Q: The target is a STAS domain-containing protein from Pseudoalteromonas: MFAAHGEWRILIVDSIVFIQPFGAFNREGVLEFQYDVTNQVMAVPAGTLHRVVTDLRFFELSTADSQSVVQEYFEGVKQRGYERIDYIGANALSRQLLEGLWSGTQMQVVFHDSLEAFLAHCPECQEQLPWLAGND

The starting binder is a nanobody of 114 residues: QVQLQESGGGLVQAGGSLRLSCAASGSDISNWFAGWYRQAPGKQREFVAISRGDFINYAGSVKGRFTISRDNAKNTVYLQMNSLEPEDTAVYYCNVVRRGLAYWGQGTQVTVSA

In silico complex, binder last:
Amino acid sequence: MFAAHGEWRILIVDSIVFIQPFGAFNREGVLEFQYDVTNQVMAVPAGTLHRVVTDLRFFELSTADSQSVVQEYFEGVKQRGYERIDYIGANALSRQLLEGLWSGTQMQVVFHDSLEAFLAHCPECQEQLPWLAGND
Amino acid sequence: QVQLQESGGGLVQAGGSLRLSCAASGSDISNWFAGWYRQAPGKQREFVAISRGDFINYAGSVKGRFTISRDNAKNTVYLQMNSLEPEDTAVYYCNVVRRGLAYWGQGTQVTVSA
Repeated sequence: MFAAHGEWRILIVDSIVFIQPFGAFNREGVLEFQYDVTNQVMAVPAGTLHRVVTDLRFFELSTADSQSVVQEYFEGVKQRGYERIDYIGANALSRQLLEGLWSGTQMQVVFHDSLEAFLAHCPECQEQLPWLAGND
Repeated sequence: QVQLQESGGGLVQAGGSLRLSCAASGSDISNWFAGWYRQAPGKQREFVAISRGDFINYAGSVKGRFTISRDNAKNTVYLQMNSLEPEDTAVYYCNVVRRGLAYWGQGTQVTVSA
């Protein structure tokens, strides 16, 4: 058993979940992340949350022994009733993995190369810019 | 559908100990996340402890004093709380998580007097 590595922040505003992971995650860090995020989003009444914005600009990687728990987690995410998933600044490996995880679903998944590109597609999210930039 | 029943709360003097139990029914939770949160009056619910298989972690404020454990034969999760302080006074909630779904108990009150 190893100490958990990886850090994250989460913000829920109206119907949108904002998630911002930082750095590299080992398996223990991925497990702690999944537990925390699941509990926070499931505390909101069913039918309230429609969108997830995952800001991957500061995320590096997760270890190979995390793969099965990531796949299991995504089965839960698919059941939460989200209508749209936005990713910001995913690196090439993360994007390839995420495209595979959503492959074969009808989920609307959009990858944005930058925070600016995301905000152009979500002008109503401009109020969260200070949080996304680390100023909250 | 899984149901959770906490027990073991109560009034205890500072320095004392309590053991909380969370009995699950409706599903075998042996391979699920199981954990404890607490909520003091006027504060947000905060993480206390989590386990899943060999993975165990604690909030920094309780590390070394609290121990999460399981009895899979009884489908039950425990929180052993030692060296209790008045700041540990809260309603304690157990929860379990499987495949992105979370289930909560109704909570049990722990009150630590000076």

Where do the two meet?

A: Every structure and binding effect here is computed, not observed. Numbering runs sequentially along each chain rather than by an antibody scheme.

The site is mostly helical. Target Tyr35 is surrounded by binder Phe33, Tyr37, Phe47, Ile50, Asn95 and Val97, and target Asn39 forms hydrogen bonds with binder Tyr37 and Asn95. Of the nanobody's binding loops, CDR2 reaches target Glu28, Leu31 and Glu32, CDR3 covers target Thr38 and Met42, and both meet target Glu72. Each round edits the best binder so far, the incumbent.

Q: Does Ile50Trp make the binder less effective at binding the target?

A: Yes, it is predicted to be less effective. Ile50, in CDR2, rests against target Tyr35, and with tryptophan there is no dependable model of the complex. The double ring may be too bulky for this already crowded spot.

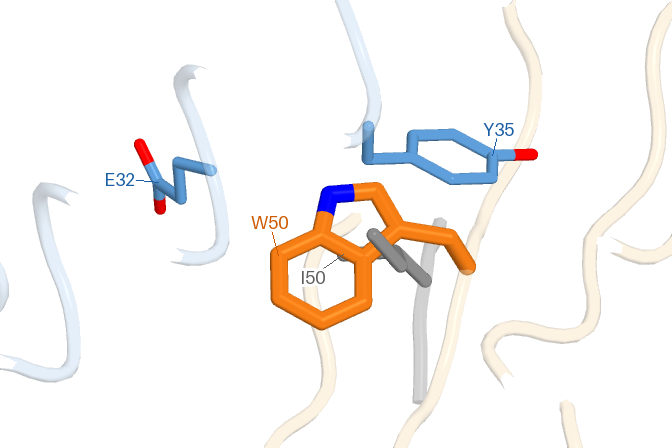
Ile50Trp near target Glu32 and Tyr35, with the old side chain in gray, the new one in orange and target residues in blue. Here and below, any dashes link polar atoms that lie close in one sampled model; only those that persist from model to model count as bonds in the text.

Q: Is binding preserved in the Arg52Tyr variant?

A: Preserved and improved, by prediction. This CDR2 position gives up a salt bridge with target Glu72 and instead lies against target Leu31. An exposed charge pair often gains little over contact with water, so covering a nonpolar side chain may be worth more. Arg52Tyr is carried forward in the new incumbent.

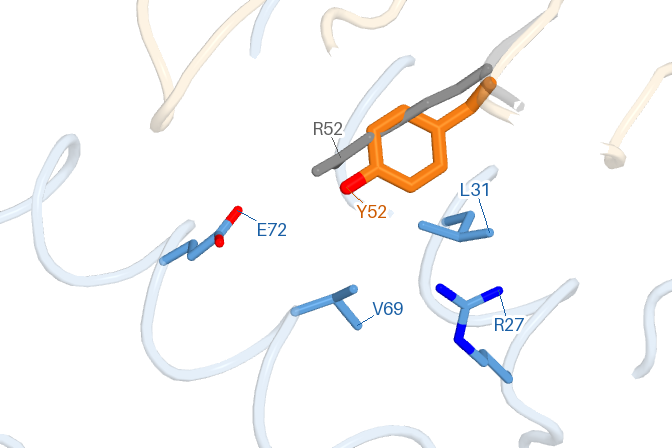
Arg52Tyr with target Arg27, Leu31, Val69 and Glu72.

Q: Is the Val97Leu variant predicted to be the better binder?

A: No, it is predicted to be worse. Val97, in CDR3, fits against target Tyr35 and Thr38. The leucine variant's placement is uncertain, but a longer side chain that branches farther out plausibly disturbs that fit.

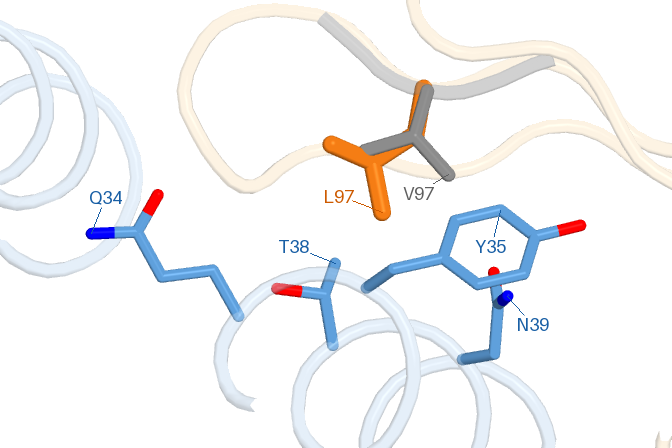
Val97Leu with target Gln34, Tyr35, Thr38 and Asn39.

Q: How is binding affected by Asn95Leu?

A: Negatively, and the predicted loss is large. Asn95, in CDR3, lies against target Tyr35 and hydrogen-bonds to both it and target Asn39. The variant cannot be placed reliably. Leucine is similar in size but lacks the amide, which suggests that those bonds matter.

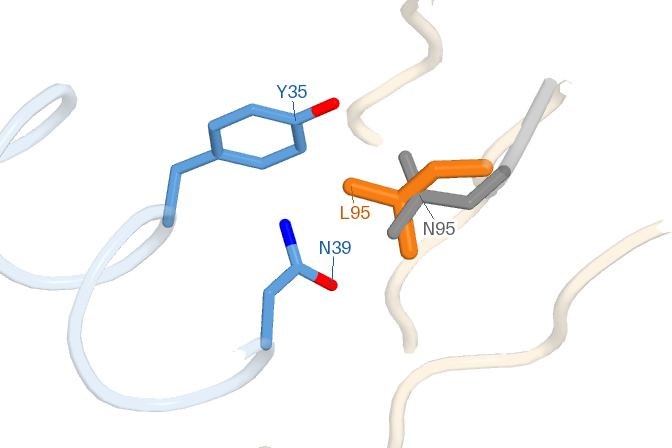
Asn95Leu laid onto the incumbent's pose, with target Tyr35 and Asn39.

Q: Is Phe33Met a gain-of-affinity edit?

A: No, it reduces predicted affinity. At this CDR1 position, both side chains contact target Leu31 and Tyr35, so the contacts alone don't explain the loss. A flat, rigid ring may cover them better than a flexible chain does.

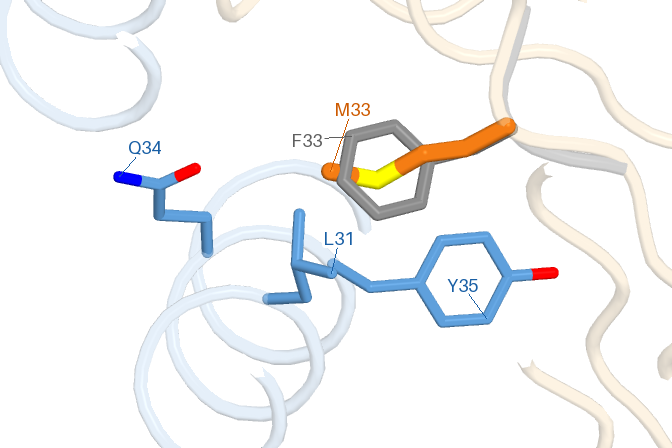
Phe33Met with target Leu31, Gln34 and Tyr35.

Q: How does Ile56Phe rate: better binder, worse binder, or equivalent?

A: About equivalent in the predictions. Either side chain at this CDR2 position only grazes target Met1, so the ring seems to have little to engage. The incumbent keeps Ile56.

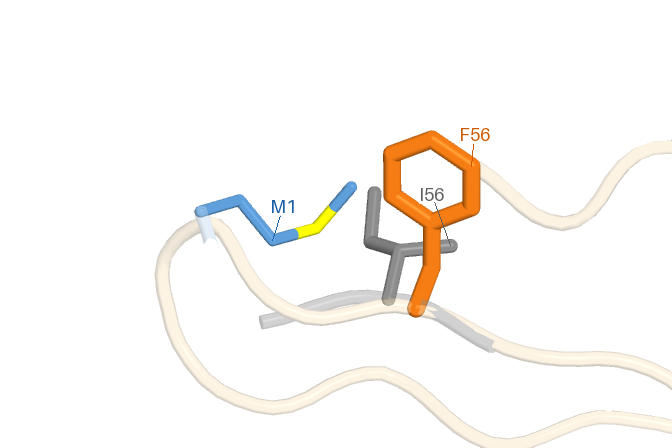
Ile56Phe with target Met1.

Q: Does Tyr52Phe render the binder less effective?

A: Yes, modelled binding is weaker. Binder Tyr52 leans on target Leu31, and without its hydroxyl the binding arrangement becomes uncertain. That contact doesn't explain why, since phenylalanine keeps the ring. The earlier gain here may involve more than nonpolar contact.

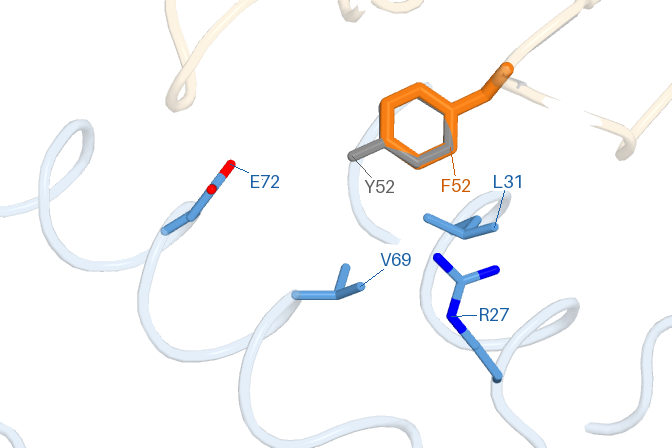
Tyr52Phe with target Arg27, Leu31, Val69 and Glu72.

Q: Is binding preserved when the binder carries Gly35Tyr?

A: No, it is predicted to fall sharply. Binder Gly35, in CDR1, just brushes the target's Tyr35, which happens to share its number. No trustworthy complex emerges for the variant. Having no side chain, glycine probably leaves room that the target's ring needs.

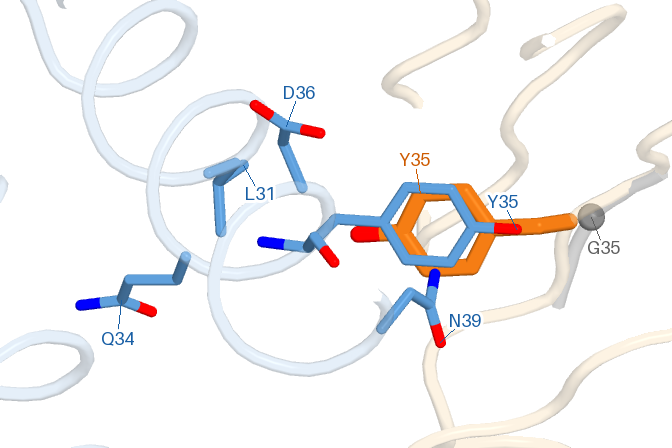
Binder Gly35Tyr laid onto the incumbent's pose, with target Leu31, Gln34, Tyr35, Asp36 and Asn39.

Q: Is the Gly35Thr variant expected to bind better than the incumbent?

A: No, it is expected to bind far worse. The glycine's light contact with target Tyr35 again gives way to an uncertain complex. Threonine is much smaller than tyrosine, so even modest bulk seems unwelcome, though the backbone may also need glycine's flexibility.

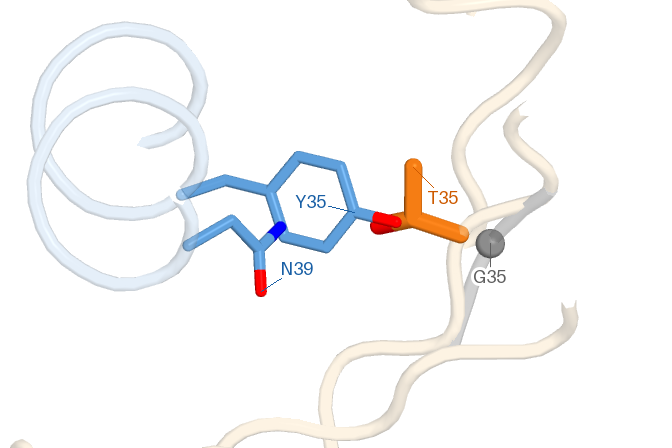
Binder Gly35Thr laid onto the incumbent's pose, with target Tyr35 and Asn39.

Q: What does Ala102Asn do to binding?

A: It greatly weakens predicted binding. Ala102, in CDR3, sits against target Met42, a natural partner for a methyl group. The variant's contacts can't be assigned with confidence, and either asparagine's size or its polarity could be responsible.

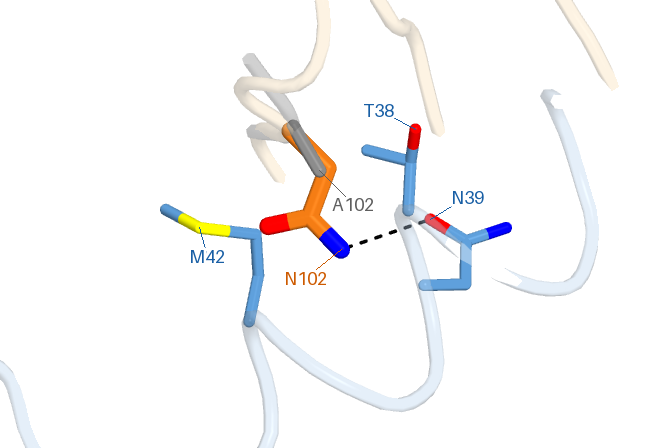
Ala102Asn with target Thr38, Asn39 and Met42.

Q: Does Asn57Gln bring a gain in affinity?

A: No, computed affinity drops steeply. Asn57, in CDR2, touches target Glu32 and hydrogen-bonds to it, while the variant has no well-defined placement. Glutamine offers the same amide one carbon farther out, so this contact probably depends on reach.

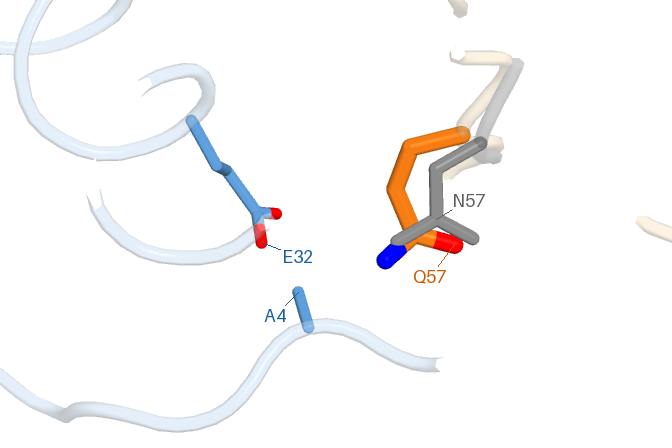
Asn57Gln with target Ala4 and Glu32.

Q: And Asn95Gln: better, worse, or equivalent?

A: A far worse binder, by prediction. Binder Asn95 bridges target Tyr35 and Asn39, and no reliable model shows glutamine doing the same. Keeping the amide is apparently not enough when the side chain grows longer.

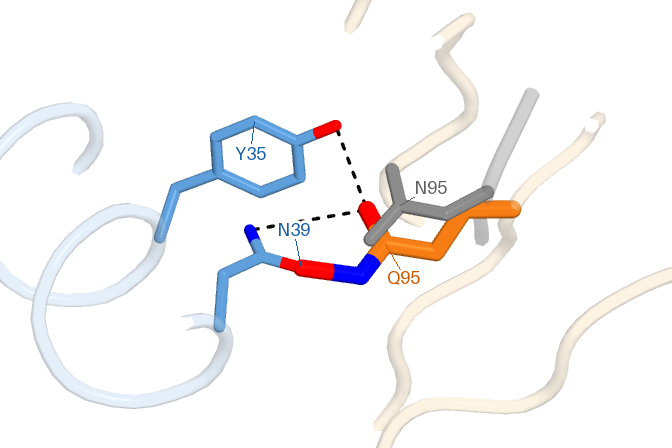
Asn95Gln with target Tyr35 and Asn39.

Q: Does Ala102Leu leave the binder less effective?

A: Yes, it is predicted to be much less effective. Alanine's contact with target Met42 is replaced by an unresolved arrangement. Since nonpolar leucine and polar asparagine both fare badly here, size is the likelier problem.

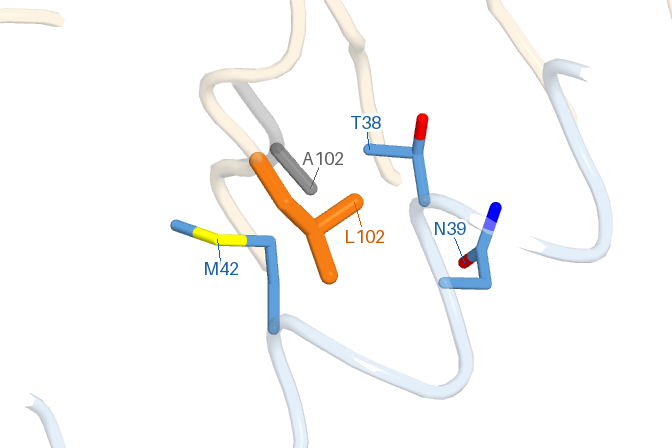
Ala102Leu with target Thr38, Asn39 and Met42.

Q: Does the Asn95Phe variant preserve binding?

A: No, modelled binding is greatly reduced. A phenyl ring cannot replace the hydrogen bonds to target Tyr35 and Asn39, and where this variant sits is unclear. Together with leucine and glutamine, it suggests a need for a side chain both short and polar.

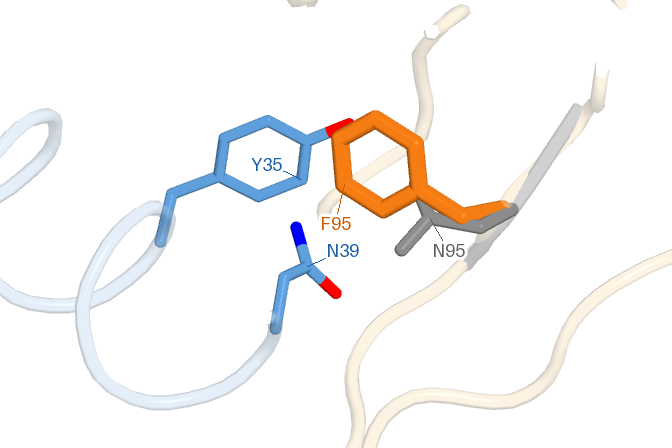
Asn95Phe laid onto the incumbent's pose, with target Tyr35 and Asn39.

Q: Is the Leu101Gln variant predicted to be the better binder here?

A: No, it is predicted to be worse. Leu101, in CDR3, presses against target Met42, whereas glutamine only skims target Thr38, Met42 and Gln79. A polar amide is probably a poorer match for the greasy methionine. The incumbent still carries only Arg52Tyr.

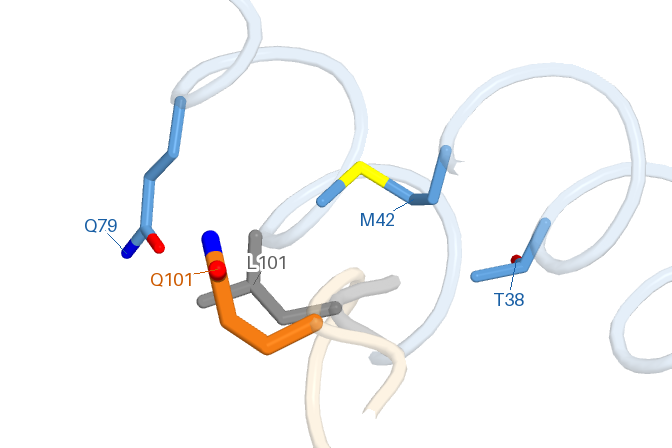
Leu101Gln with target Thr38, Met42 and Gln79.

Q: How is binding affected by Phe55Tyr/Arg99Thr?

A: Positively, with a large predicted gain. In CDR2, Tyr55 keeps phenylalanine's contacts with target Glu28, Leu31 and Glu32 and adds a hydrogen bond to Glu32, whose carboxylate is a good partner for a hydroxyl.

In the incumbent's CDR3, Arg99 lies against target Glu75 and makes a backbone-to-backbone hydrogen bond with target Gly76. The shorter Thr99 contacts target Glu72 instead. Neither edit is tried alone, so the gain can't be assigned to either. Both pass into the new incumbent.

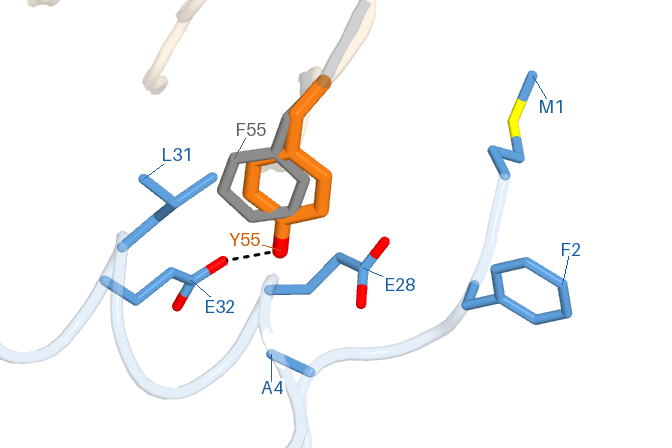
Phe55Tyr with target Met1, Phe2, Ala4, Glu28, Leu31 and Glu32.

Q: Is Leu101Phe a gain-of-affinity edit?

A: Yes, predicted affinity improves. Phe101 keeps leucine's contact with target Met42 and also reaches target Gln79. Elsewhere, binder Phe33 picks up target Gln34, while binder Thr99 gains a hydrogen bond to target Glu72 and a contact with target Glu75. The broader nonpolar side chain may both cover more surface and help the loops settle. The edit is kept.

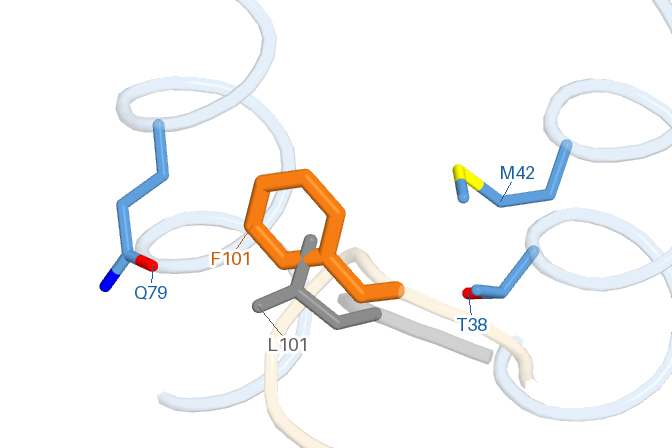
Leu101Phe with target Thr38, Met42 and Gln79.

Q: Which design is best overall?

A: The one carrying Arg52Tyr/Phe55Tyr/Arg99Thr/Leu101Phe. It is predicted to bind far better than the starting design, and its interface is modelled with confidence. Its sequence is: QVQLQESGGGLVQAGGSLRLSCAASGSDISNWFAGWYRQAPGKQREFVAISYGDYINYAGSVKGRFTISRDNAKNTVYLQMNSLEPEDTAVYYCNVVRTGFAYWGQGTQVTVSA

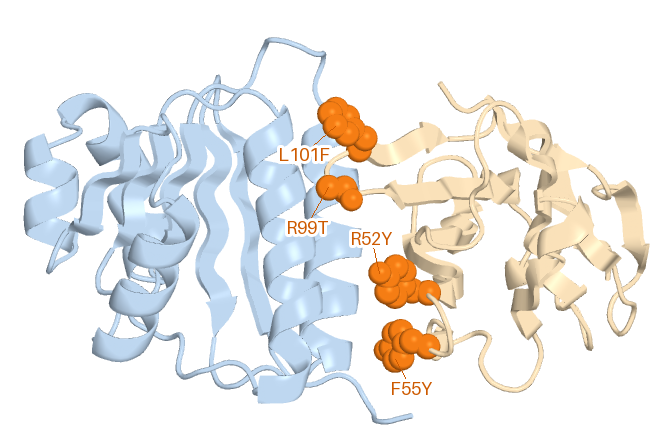
The whole final complex, with the target in pale blue, the binder in pale orange and the side chains that differ from the start as orange spheres.

Q: What does this target want from a binder?

A: The predictions favor a close-fitting pocket around target Tyr35, lined by aromatic Phe33, Tyr37 and Phe47 and branched Ile50 and Val97 on the binder. They also favor short amides for hydrogen bonding, with binder Asn95 facing target Tyr35 and Asn39, and binder Asn57 facing target Glu32.

The predicted gains lie around that core. Tyrosine is favored at binder position 52, against target Leu31, and phenylalanine at 101, against target Met42 and Gln79. Binder Tyr55 and Thr99, supported only as a pair, offer hydrogen bonds to target Glu32 and Glu72, respectively.

The predictions disfavor extra bulk at binder positions 35, 50, 97 and 102, longer amides at 57 and 95, a nonpolar residue at 95 and polar glutamine at 101. They also favor keeping the ring of binder Phe33 and the hydroxyl of binder Tyr52.